# A nanobody against a Bacillota histidine kinase

The target is a histidine kinase from Bacillota, or possibly one domain of it. The site lies on helices that present acidic residues alongside hydrophobic ones. The binder is a nanobody of 115 residues. All structures and binding outcomes here are computed, not measured.

Target sequence: MDSIKLTLPTKPEYVSLARLTIASVANNMGFSIGDVEDLKVAVSEACTNALNHSKNTDTTYDLTYVVENNKLVFTVTDRGIGFEPETVAKPDLNGQQLGGFGLFIIKSLMDRVEIVSERGSGTSITMIKNLSTTHEI

Starting nanobody: QVQLVESGGALVQPGGSLRLSCAASGFTSPILLARWYRQAPGKEREWVAGMLLYRGSTSYEDSVKGRFTISRDDARNTVYLQMNSLKPEDTAVYYCNVISEGKYWGQGTQVTVSS

Here is the predicted structure of the unmutated complex.
């Protein structure tokens, strides 16, 4: 079980490092091109969530990529403003819930999503993607 | 009733161009991510291009980069795939896929590139 950890500055220009890392890890695991693209979208949305919800004193956020036998588990953790999970609404065309769009996309692309967040304590988003059916037997 | 309808597939000669359309109707939530897949005879369905609609970012599979362009018309709730410099290996059924309140697929449109 391999684990890769990144600590990134809370600046948009560093999200590409998270994307490049997940693409490399997922390609080595044998994910399809389409699944690698979905993973890149998911990690980018999670990193953007961390950026949008950071406090002035938060200069970094953390990523962990864990390679398991037939799945990739990755977590984006910030120490930002947090939220109460019960208050997250469906996406709105008027853009009132911009953070909700990213989480909705993540949930739609990943096999499992766990969100731990509390107001004042930050957010941790754990995402799980299983390898295709050739590995599930 | 949520529907995705692809159109624009045709028979064309190598080097030709086609524009595929994916018209969405019946959605009560915004379309957030649109993708094009294709399935050639005897092969598995494979990803071709994607667009994250609320950000406008696009991505492409390497063999179509520079030849294919994904775009949108929000007023018509339609996503397009402009395909230029078509090759015989682009022959496939092309499928539209969208993420909104769920994940949805169209029925596909046939593209044939042949002399």
């Amino acid at each position: 079980m391999d684990s890769i950890k990144l600590t990134l500055p809370t600046k948009p220009e560093y999200v590409s490092l998270a994307r490049l890392t997940i693409a490399s890890v997922a390609n080595n695991m044998g994910f399809s091109i389409g699944d690698v693209e979905d993973l890149k979208v998911a990690v980018s949305e999670a990193c953007t969530n961390a950026l949008n919800h950071s406090k002035n004193t938060d200069t970094t956020y953390d990523l962990t990529y864990v390679v398991e036998n037939n799945k990739l588990v990755f977590t984006v953790t910030d120490r930002g403003i947090g939220f109460e999970p019960e208050t997250v609404a469906k996406p709105d065309l008027n853009g009132q819930q911009l953070g909700g769009f990213g989480l909705f996309i993540i949930k739609s692309l990943m096999d499992r999503v766990e969100i731990v967040s509390e107001r004042g304590s930050g957010t941790s988003i754990t995402m799980i993607k299983n390898l295709s059916t050739t590995h599930e037997i | 009733q949520v529907q995705l309808v692809e159109s624009g597939g045709a028979l064309v000669q190598p080097g030709g161009s086609l524009r595929l359309s994916c018209a969405a109707s019946g959605f009560t939530s915004p379309i957030l991510l649109a993708r094009w897949y294709r399935q050639a005879p005897g092969k598995e369905r494979e990803w071709v291009a994607g667009m994250l609609l609320y950000r406008g970012s696009t991505s492409y599979e390497d063999s179509v980069k520079g030849r294919f362009t994904i775009s949108r018309d929000d007023a018509r709730n339609t996503v397009y795939l402009q395909m230029n410099s078509l090759k015989p290996e682009d022959t496939a059924v092309y499928y539209c896929n969208v993420i909104s309140e769920g994940k949805y697929w169209g029925q596909g449109t046939q593209v044939t590139v042949s002399s």

Numbering runs sequentially along each chain, without an antibody scheme. Every step changes the binder and is compared with the parent sequence, the best design up to that point.

## The hydrophobic patch and the acidic side

Q: Can p.Leu32Asn in CDR1, with p.Gly102Leu in CDR3, be regarded as beneficial for engaging the target?

A: No, the pair is predicted to be detrimental. Binder Leu32 rests against target Phe101, Phe104 and Ile105, and the polar asparagine loses Phe101. Binder position 102 makes no lasting contact either way, while binder Lys103 comes near the like charge of target Lys129. Poorer hydrophobic cover may contribute, but neither change is tested alone.

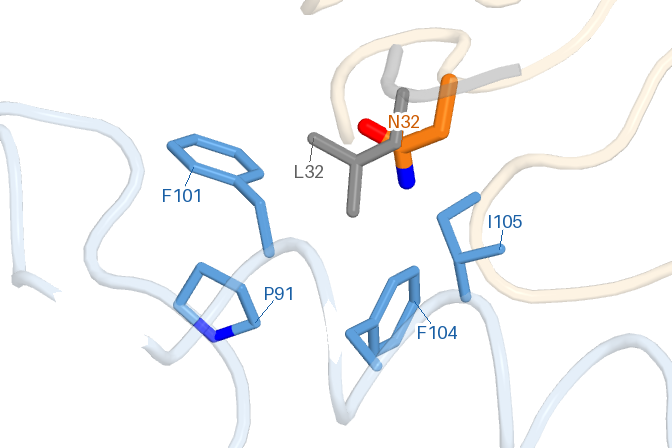
The p.Leu32Asn change near target Phe101, Phe104 and Ile105, with the old side chain gray, the new one orange and target residues blue. Only one of the repeated predictions is pictured each time, with dashes for its possible hydrogen bonds; the text goes by what most predictions agree on, which may be fewer bonds.

Q: If p.Arg55Leu were made in CDR2, would binding suffer?

A: Yes, predicted binding would suffer badly. Binder Arg55 forms a salt bridge with target Glu45, whereas the leucine variant cannot be placed reliably on the target. Leucine offers a carboxylate neither charge nor hydrogen bonds, which probably explains the loss.

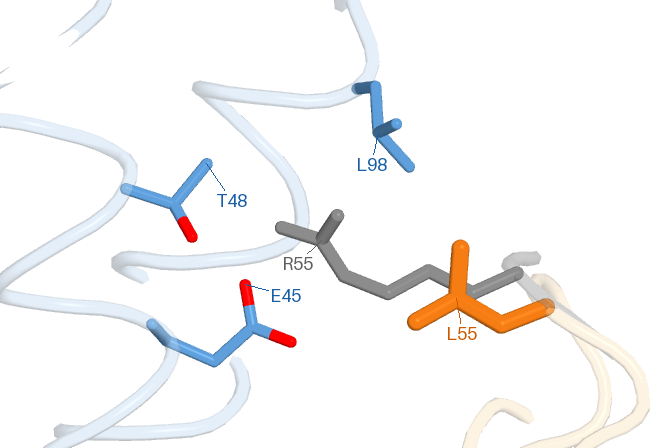
The p.Arg55Leu change near target Glu45, Thr48 and Leu98.

Q: Does the p.Ser59Leu variant, also in CDR2, enhance binding?

A: No, it greatly reduces predicted binding. Binder Ser59 hydrogen-bonds to target Glu37, and with leucine the binding position becomes uncertain. A bulky, nonpolar group seems to fit poorly where a small hydroxyl meets an acid.

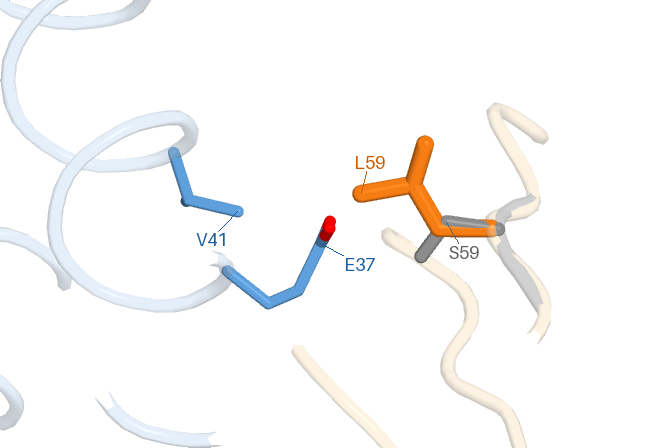
The p.Ser59Leu variant laid onto the parent's pose, near target Glu37 and Val41.

Q: Briefly: p.Ser59Lys with p.Ile99Tyr in CDR3, and binding?

A: The pair severely impairs it in the prediction. In the parent sequence, Ser59 bonds to target Glu37 and Ile99 lies against target Leu109; the variant has no dependable pose. Lysine could in principle pair with glutamate, but both replacements are larger, and either might crowd the interface.

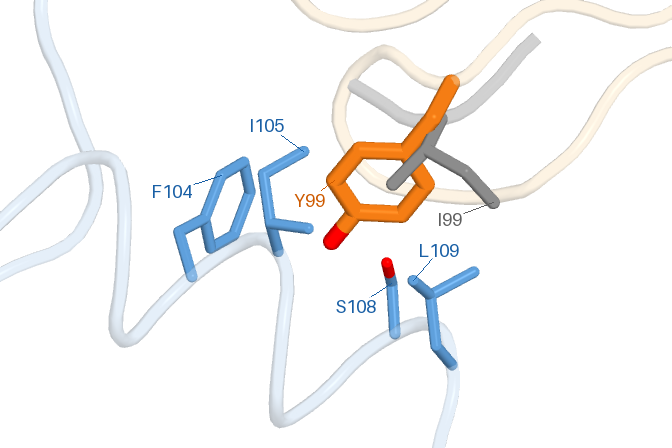
The p.Ile99Tyr change near target Phe104, Ile105, Ser108 and Leu109.

Q: Is p.Tyr54Trp in CDR2, with p.Lys103Ser in CDR3, beneficial for engagement?

A: No, the computed effect is strongly detrimental. Binder Tyr54 hydrogen-bonds to target Glu45 and lies against target Phe101 and Ile105, while binder Lys103 only grazes target Ser108. The variant finds no trustworthy placement. Tryptophan is larger and lacks the hydroxyl, making it the likelier cause, though the pairing leaves this open.

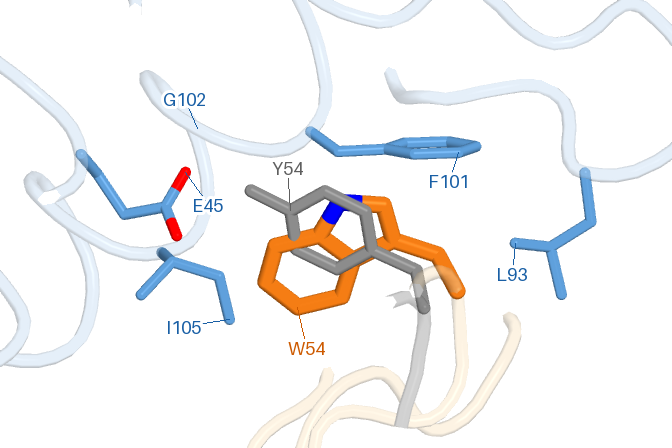
The p.Tyr54Trp change near target Glu45, Phe101 and Ile105.

## Around target Leu93 and Phe101

Q: If p.Pro30Ile in CDR1 and p.Ile99Val in CDR3 were made, would binding suffer?

A: Yes, it is expected to suffer. Binder Pro30 sits against target Leu93, and binder Ile99 against target Leu109; the variant's arrangement is uncertain. Both positions stay hydrophobic, so altered loop shape or the shorter reach of valine could be responsible.

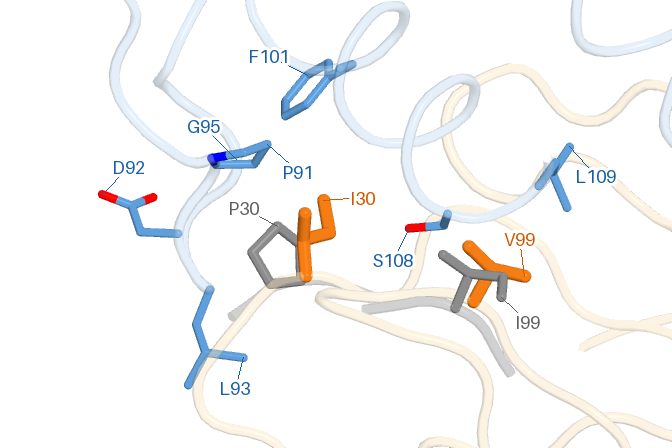
The p.Pro30Ile and p.Ile99Val changes with target Leu93, Phe101, Ser108 and Leu109.

Q: Does the variant with p.Pro30Arg in CDR1 and p.Ser100Gly in CDR3 enhance binding?

A: Yes, it enhances predicted binding and becomes the parent sequence. Where proline met target Leu93, binder Arg30 lies against target Phe101 and makes a backbone hydrogen bond to target Asn94. Binder Ser29 now meets Leu93. Binder Ser100 only brushed target Phe104, and Gly100 brushes both Phe104 and Leu93. Replacing proline frees a backbone NH, and arginine suits aromatic neighbours, but glycine's flexibility may also help.

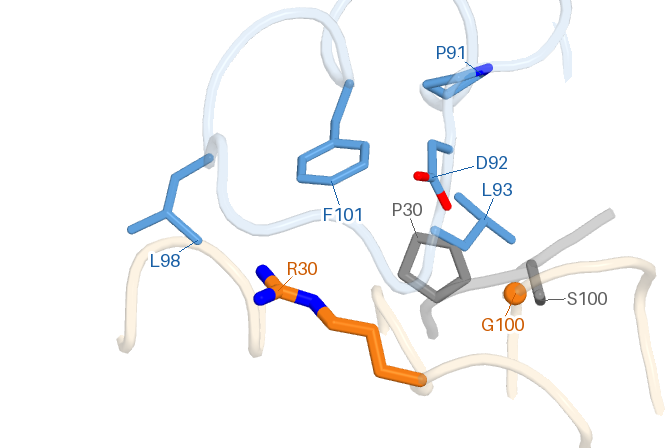
The p.Pro30Arg and p.Ser100Gly changes near target Leu93, Leu98 and Phe101.

Q: Briefly: p.Tyr54Arg with p.Ile99Phe, and binding?

A: Modelled binding is heavily impaired. Binder Tyr54 engages target Glu45, Phe101 and Ile105, while binder Ile99 now only skims target Ile105, Ser108 and Leu109. No reliable pose emerges for the variant. Arginine might satisfy the acid yet poorly replace the ring, and phenylalanine adds bulk; the two effects cannot be separated.

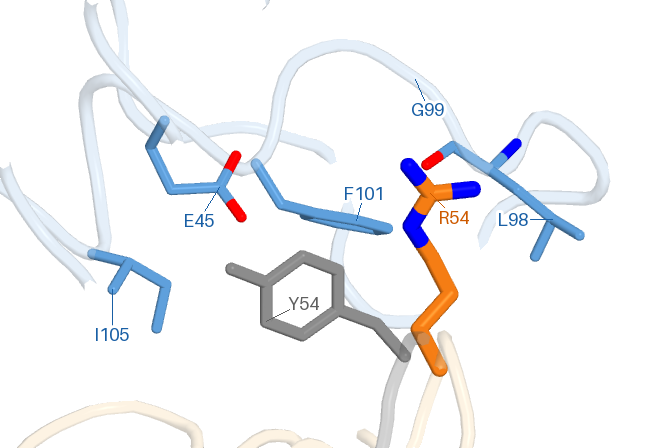
The p.Tyr54Arg variant laid onto the parent's pose, near target Glu45, Phe101 and Ile105.

Q: Can p.Glu101Asp in CDR3 be regarded as beneficial?

A: No, it is predicted to be detrimental. Binder residue 101 keeps its charge, shortens by one carbon and makes only slight contact with target Leu93 in both forms. The contacts do not explain the decline.

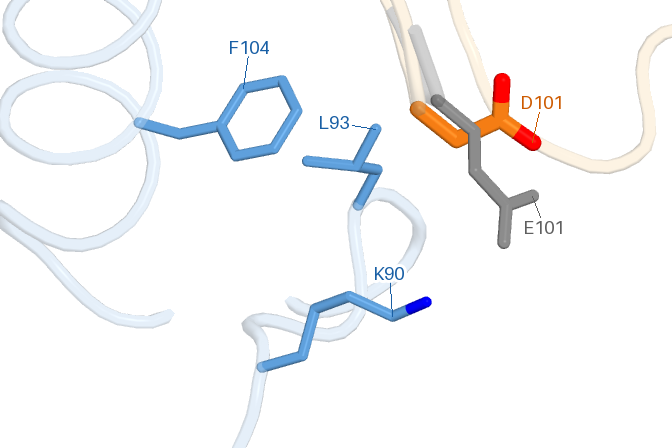
The p.Glu101Asp change near target Lys90, Leu93 and Phe104.

Q: If p.Ser29Phe in CDR1 and p.Leu52Ile in CDR2 were made, would binding suffer?

A: No, predicted binding would hold about steady, and the parent sequence stays. Binder Ser29 rests on target Leu93, whereas phenylalanine only grazes Leu93 and Asn94. At binder position 52, both isomers meet target Val41, consistent with a hydrophobic contact that tolerates either shape.

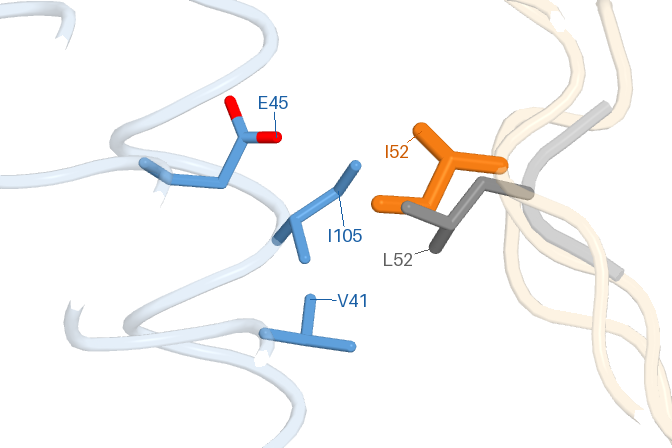
The p.Leu52Ile change near target Val41, Glu45 and Ile105.

Q: Does the variant with p.Arg30Asn and p.Tyr54Leu enhance binding?

A: No, it reduces computed binding. Binder residue 30 trades its contacts with target Asn94 and Phe101 for a backbone-to-backbone hydrogen bond with target Leu93. Binder Leu54 keeps target Phe101 but loses Glu45 and Ile105. Both shorter side chains cover less of the target, so either may contribute.

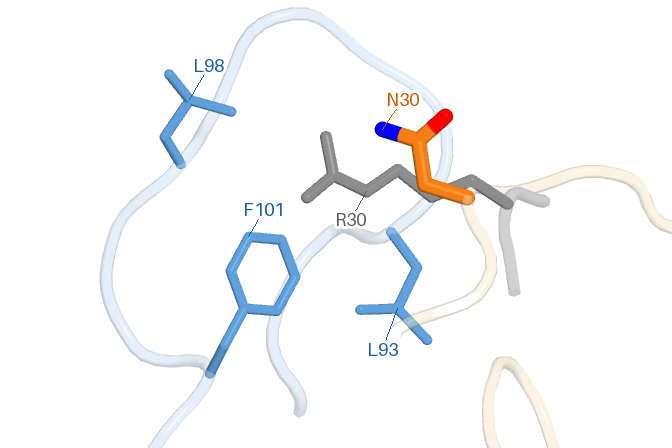
The p.Arg30Asn change near target Leu93, Leu98 and Phe101.

## The rim of the interface

Q: Briefly: p.Ser57Thr in CDR2, and binding?

A: It improves predicted binding and is carried forward. Neither serine nor threonine holds a contact with the target, but nearby binder Arg55 now lies against target Glu45 in addition to forming its salt bridge. The extra methyl group may steady the loop, an indirect effect that remains an inference.

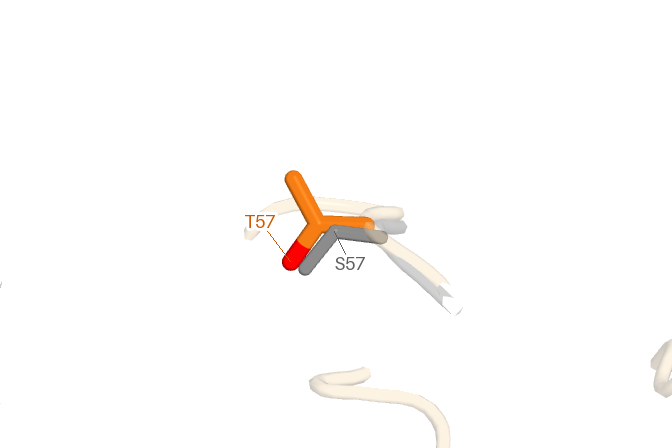
The p.Ser57Thr change, with no target residue close enough to draw.

Q: Is p.Ser29Ile in CDR1 beneficial for engagement?

A: No, it is essentially inconsequential in the prediction and is not kept. Binder residue 29 loses its contact with target Leu93, but binder Arg30 takes it up, and binder Ile99 settles against target Leu109. The losses and gains may simply cancel.

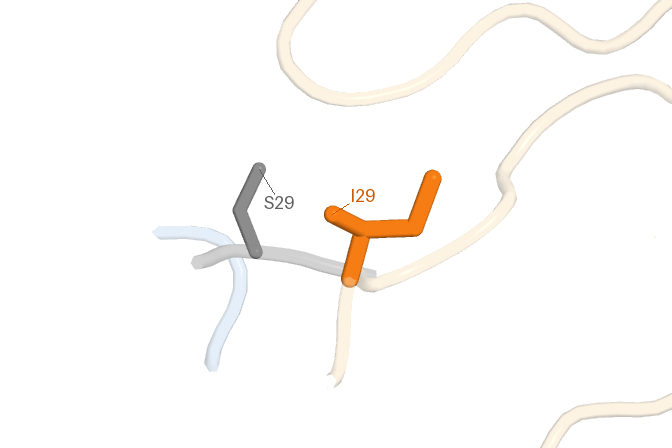
The p.Ser29Ile change, with the old binder laid onto the new pose and no target residue close enough to draw.

## Facing target Ile105 and Leu109

Q: If p.Leu33Met were made in CDR1, would binding suffer?

A: No, predicted binding would actually improve, and this becomes the parent sequence. Binder Leu33 meets target Leu109, while methionine reaches both Leu109 and Ile105. Its flexible, unbranched chain probably fits this hydrophobic surface better. The gain comes despite two lost contacts, binder Glu61 with target Ile33 and binder Lys103 with target Ser108.

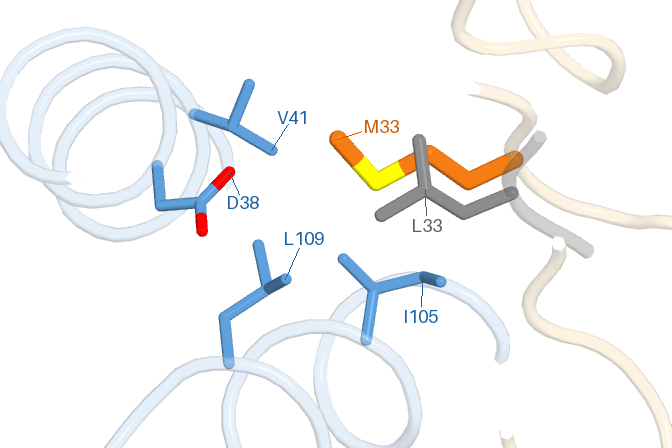
The p.Leu33Met change near target Asp38, Val41, Ile105 and Leu109.

Q: Does the p.Met33Ile variant enhance binding?

A: No, it sharply reduces modelled binding. Isoleucine still meets target Ile105 and Leu109. Elsewhere, binder Arg30 gains a hydrogen bond to the backbone of target Gln97, and binder Arg55 fits less closely against target Glu45. These shifts hardly explain so large a drop. Branching next to the backbone, which leucine and methionine both lack, may be the difficulty.

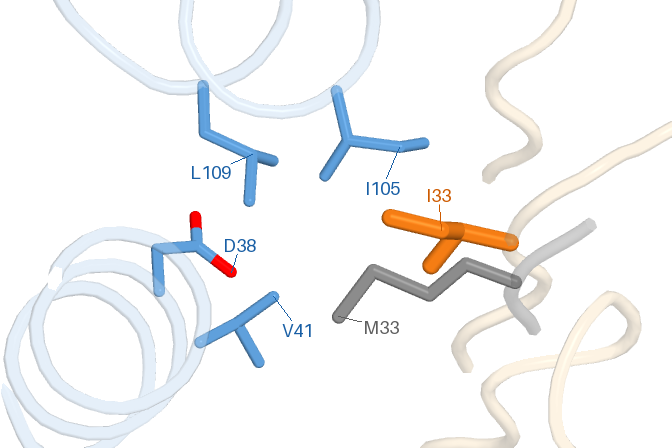
The p.Met33Ile change near target Asp38, Val41, Ile105 and Leu109.

## The CDR1 edge and target Glu45

Q: Briefly: p.Thr28Glu in CDR1, and binding?

A: It has little or no predicted effect and is not kept. Binder Thr28 has no persistent target contact, and glutamate only brushes target Asn94, while binder Glu61 regains target Ile33. The new charge probably stays mostly in solvent.

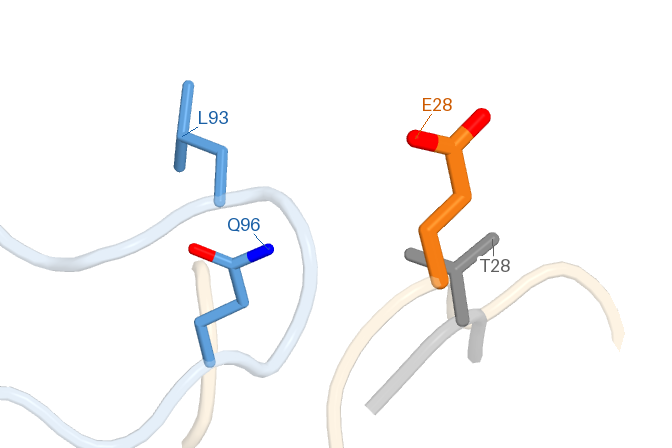
The p.Thr28Glu change near target Leu93 and Gln96.

Q: Can p.Tyr54Val with p.Arg55His, both in CDR2, be regarded as beneficial?

A: No, the pair is predicted to be highly detrimental. Binder Val54 loses target Glu45 and Phe101 and merely skims Ile105. Binder His55 hydrogen-bonds to Glu45, but the salt bridge is gone. A new contact between binder Glu44 and target His135 does not compensate. Weakening both partners of Glu45 plausibly accounts for the loss, though their shares are unknown.

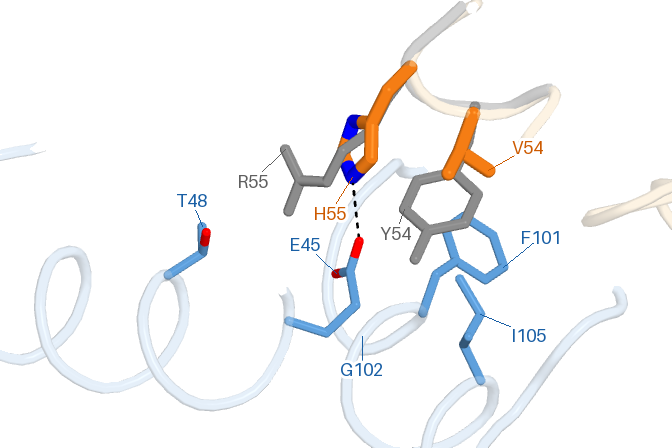
The p.Tyr54Val and p.Arg55His changes near target Glu45, Phe101 and Ile105.

Q: If p.Arg55Asp were made, would binding suffer?

A: Yes, it is expected to suffer greatly. Arginine's salt bridge and close fit with target Glu45 vanish, aspartate holds no target contact, and binder Leu52 loses target Val41. A negative charge should repel Glu45, but neutral leucine also fares badly here, so the missing positive charge is the likely common cause.

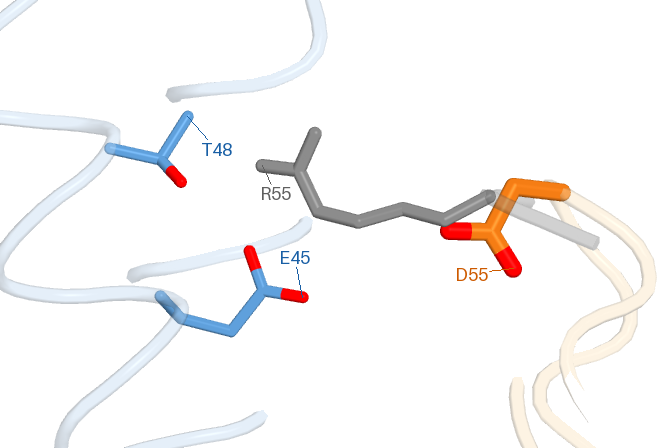
The p.Arg55Asp change near target Glu45 and Thr48.

## What the target wants from a binder

The best design carries p.Pro30Arg, p.Leu33Met, p.Ser57Thr and p.Ser100Gly. Its predicted binding is far better than that of the starting nanobody, and its interface is modelled with confidence.

Final nanobody: QVQLVESGGALVQPGGSLRLSCAASGFTSRILMARWYRQAPGKEREWVAGMLLYRGTTSYEDSVKGRFTISRDDARNTVYLQMNSLKPEDTAVYYCNVIGEGKYWGQGTQVTVSS

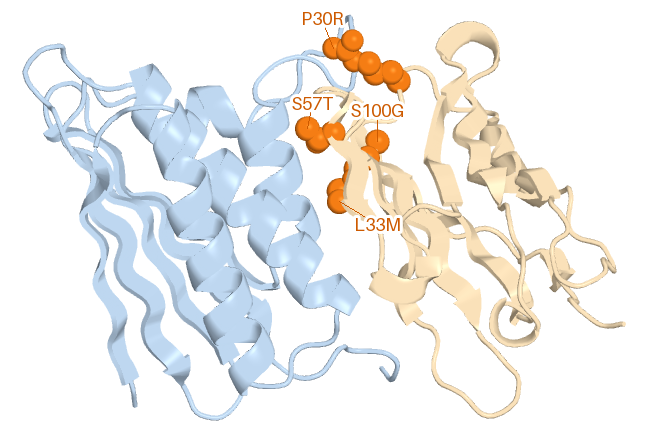
The whole final complex, with the target pale blue, the binder pale orange and side chains that differ from the start as orange spheres.

On the acidic side, the predictions favor a long, positive side chain at binder position 55, where arginine pairs with target Glu45. Binder Tyr54 bonds to the same acid while covering target Phe101 and Ile105. Every variant replacing it fares worse, although each carries a second change. Binder Arg35, paired with target Asp38, and framework Trp47, against target Ile33, Gly34 and Glu37, contribute contacts that no step tests.

On the hydrophobic side, the predictions favor flexible Met33 against target Ile105 and Leu109, along with Leu32 against target Phe101, Phe104 and Ile105. Binder position 52 appears to accept leucine or isoleucine against target Val41. Binder Arg30, favored together with Gly100, adds cover on target Phe101, while binder Ile99 and Lys103 meet target Ser108.

Around these contacts, the predictions favor binder Thr57, Glu101 and a small Ser59, even though the serine's bond to target Glu37 is not among the final contacts. Binder positions 28 and 29 tolerate the changes tried. The predictions argue against removing the positive charge at binder position 55, placing isoleucine at 33 or adding bulk at 59, and, less certainly, against a polar residue at 32 or an aromatic ring at 99.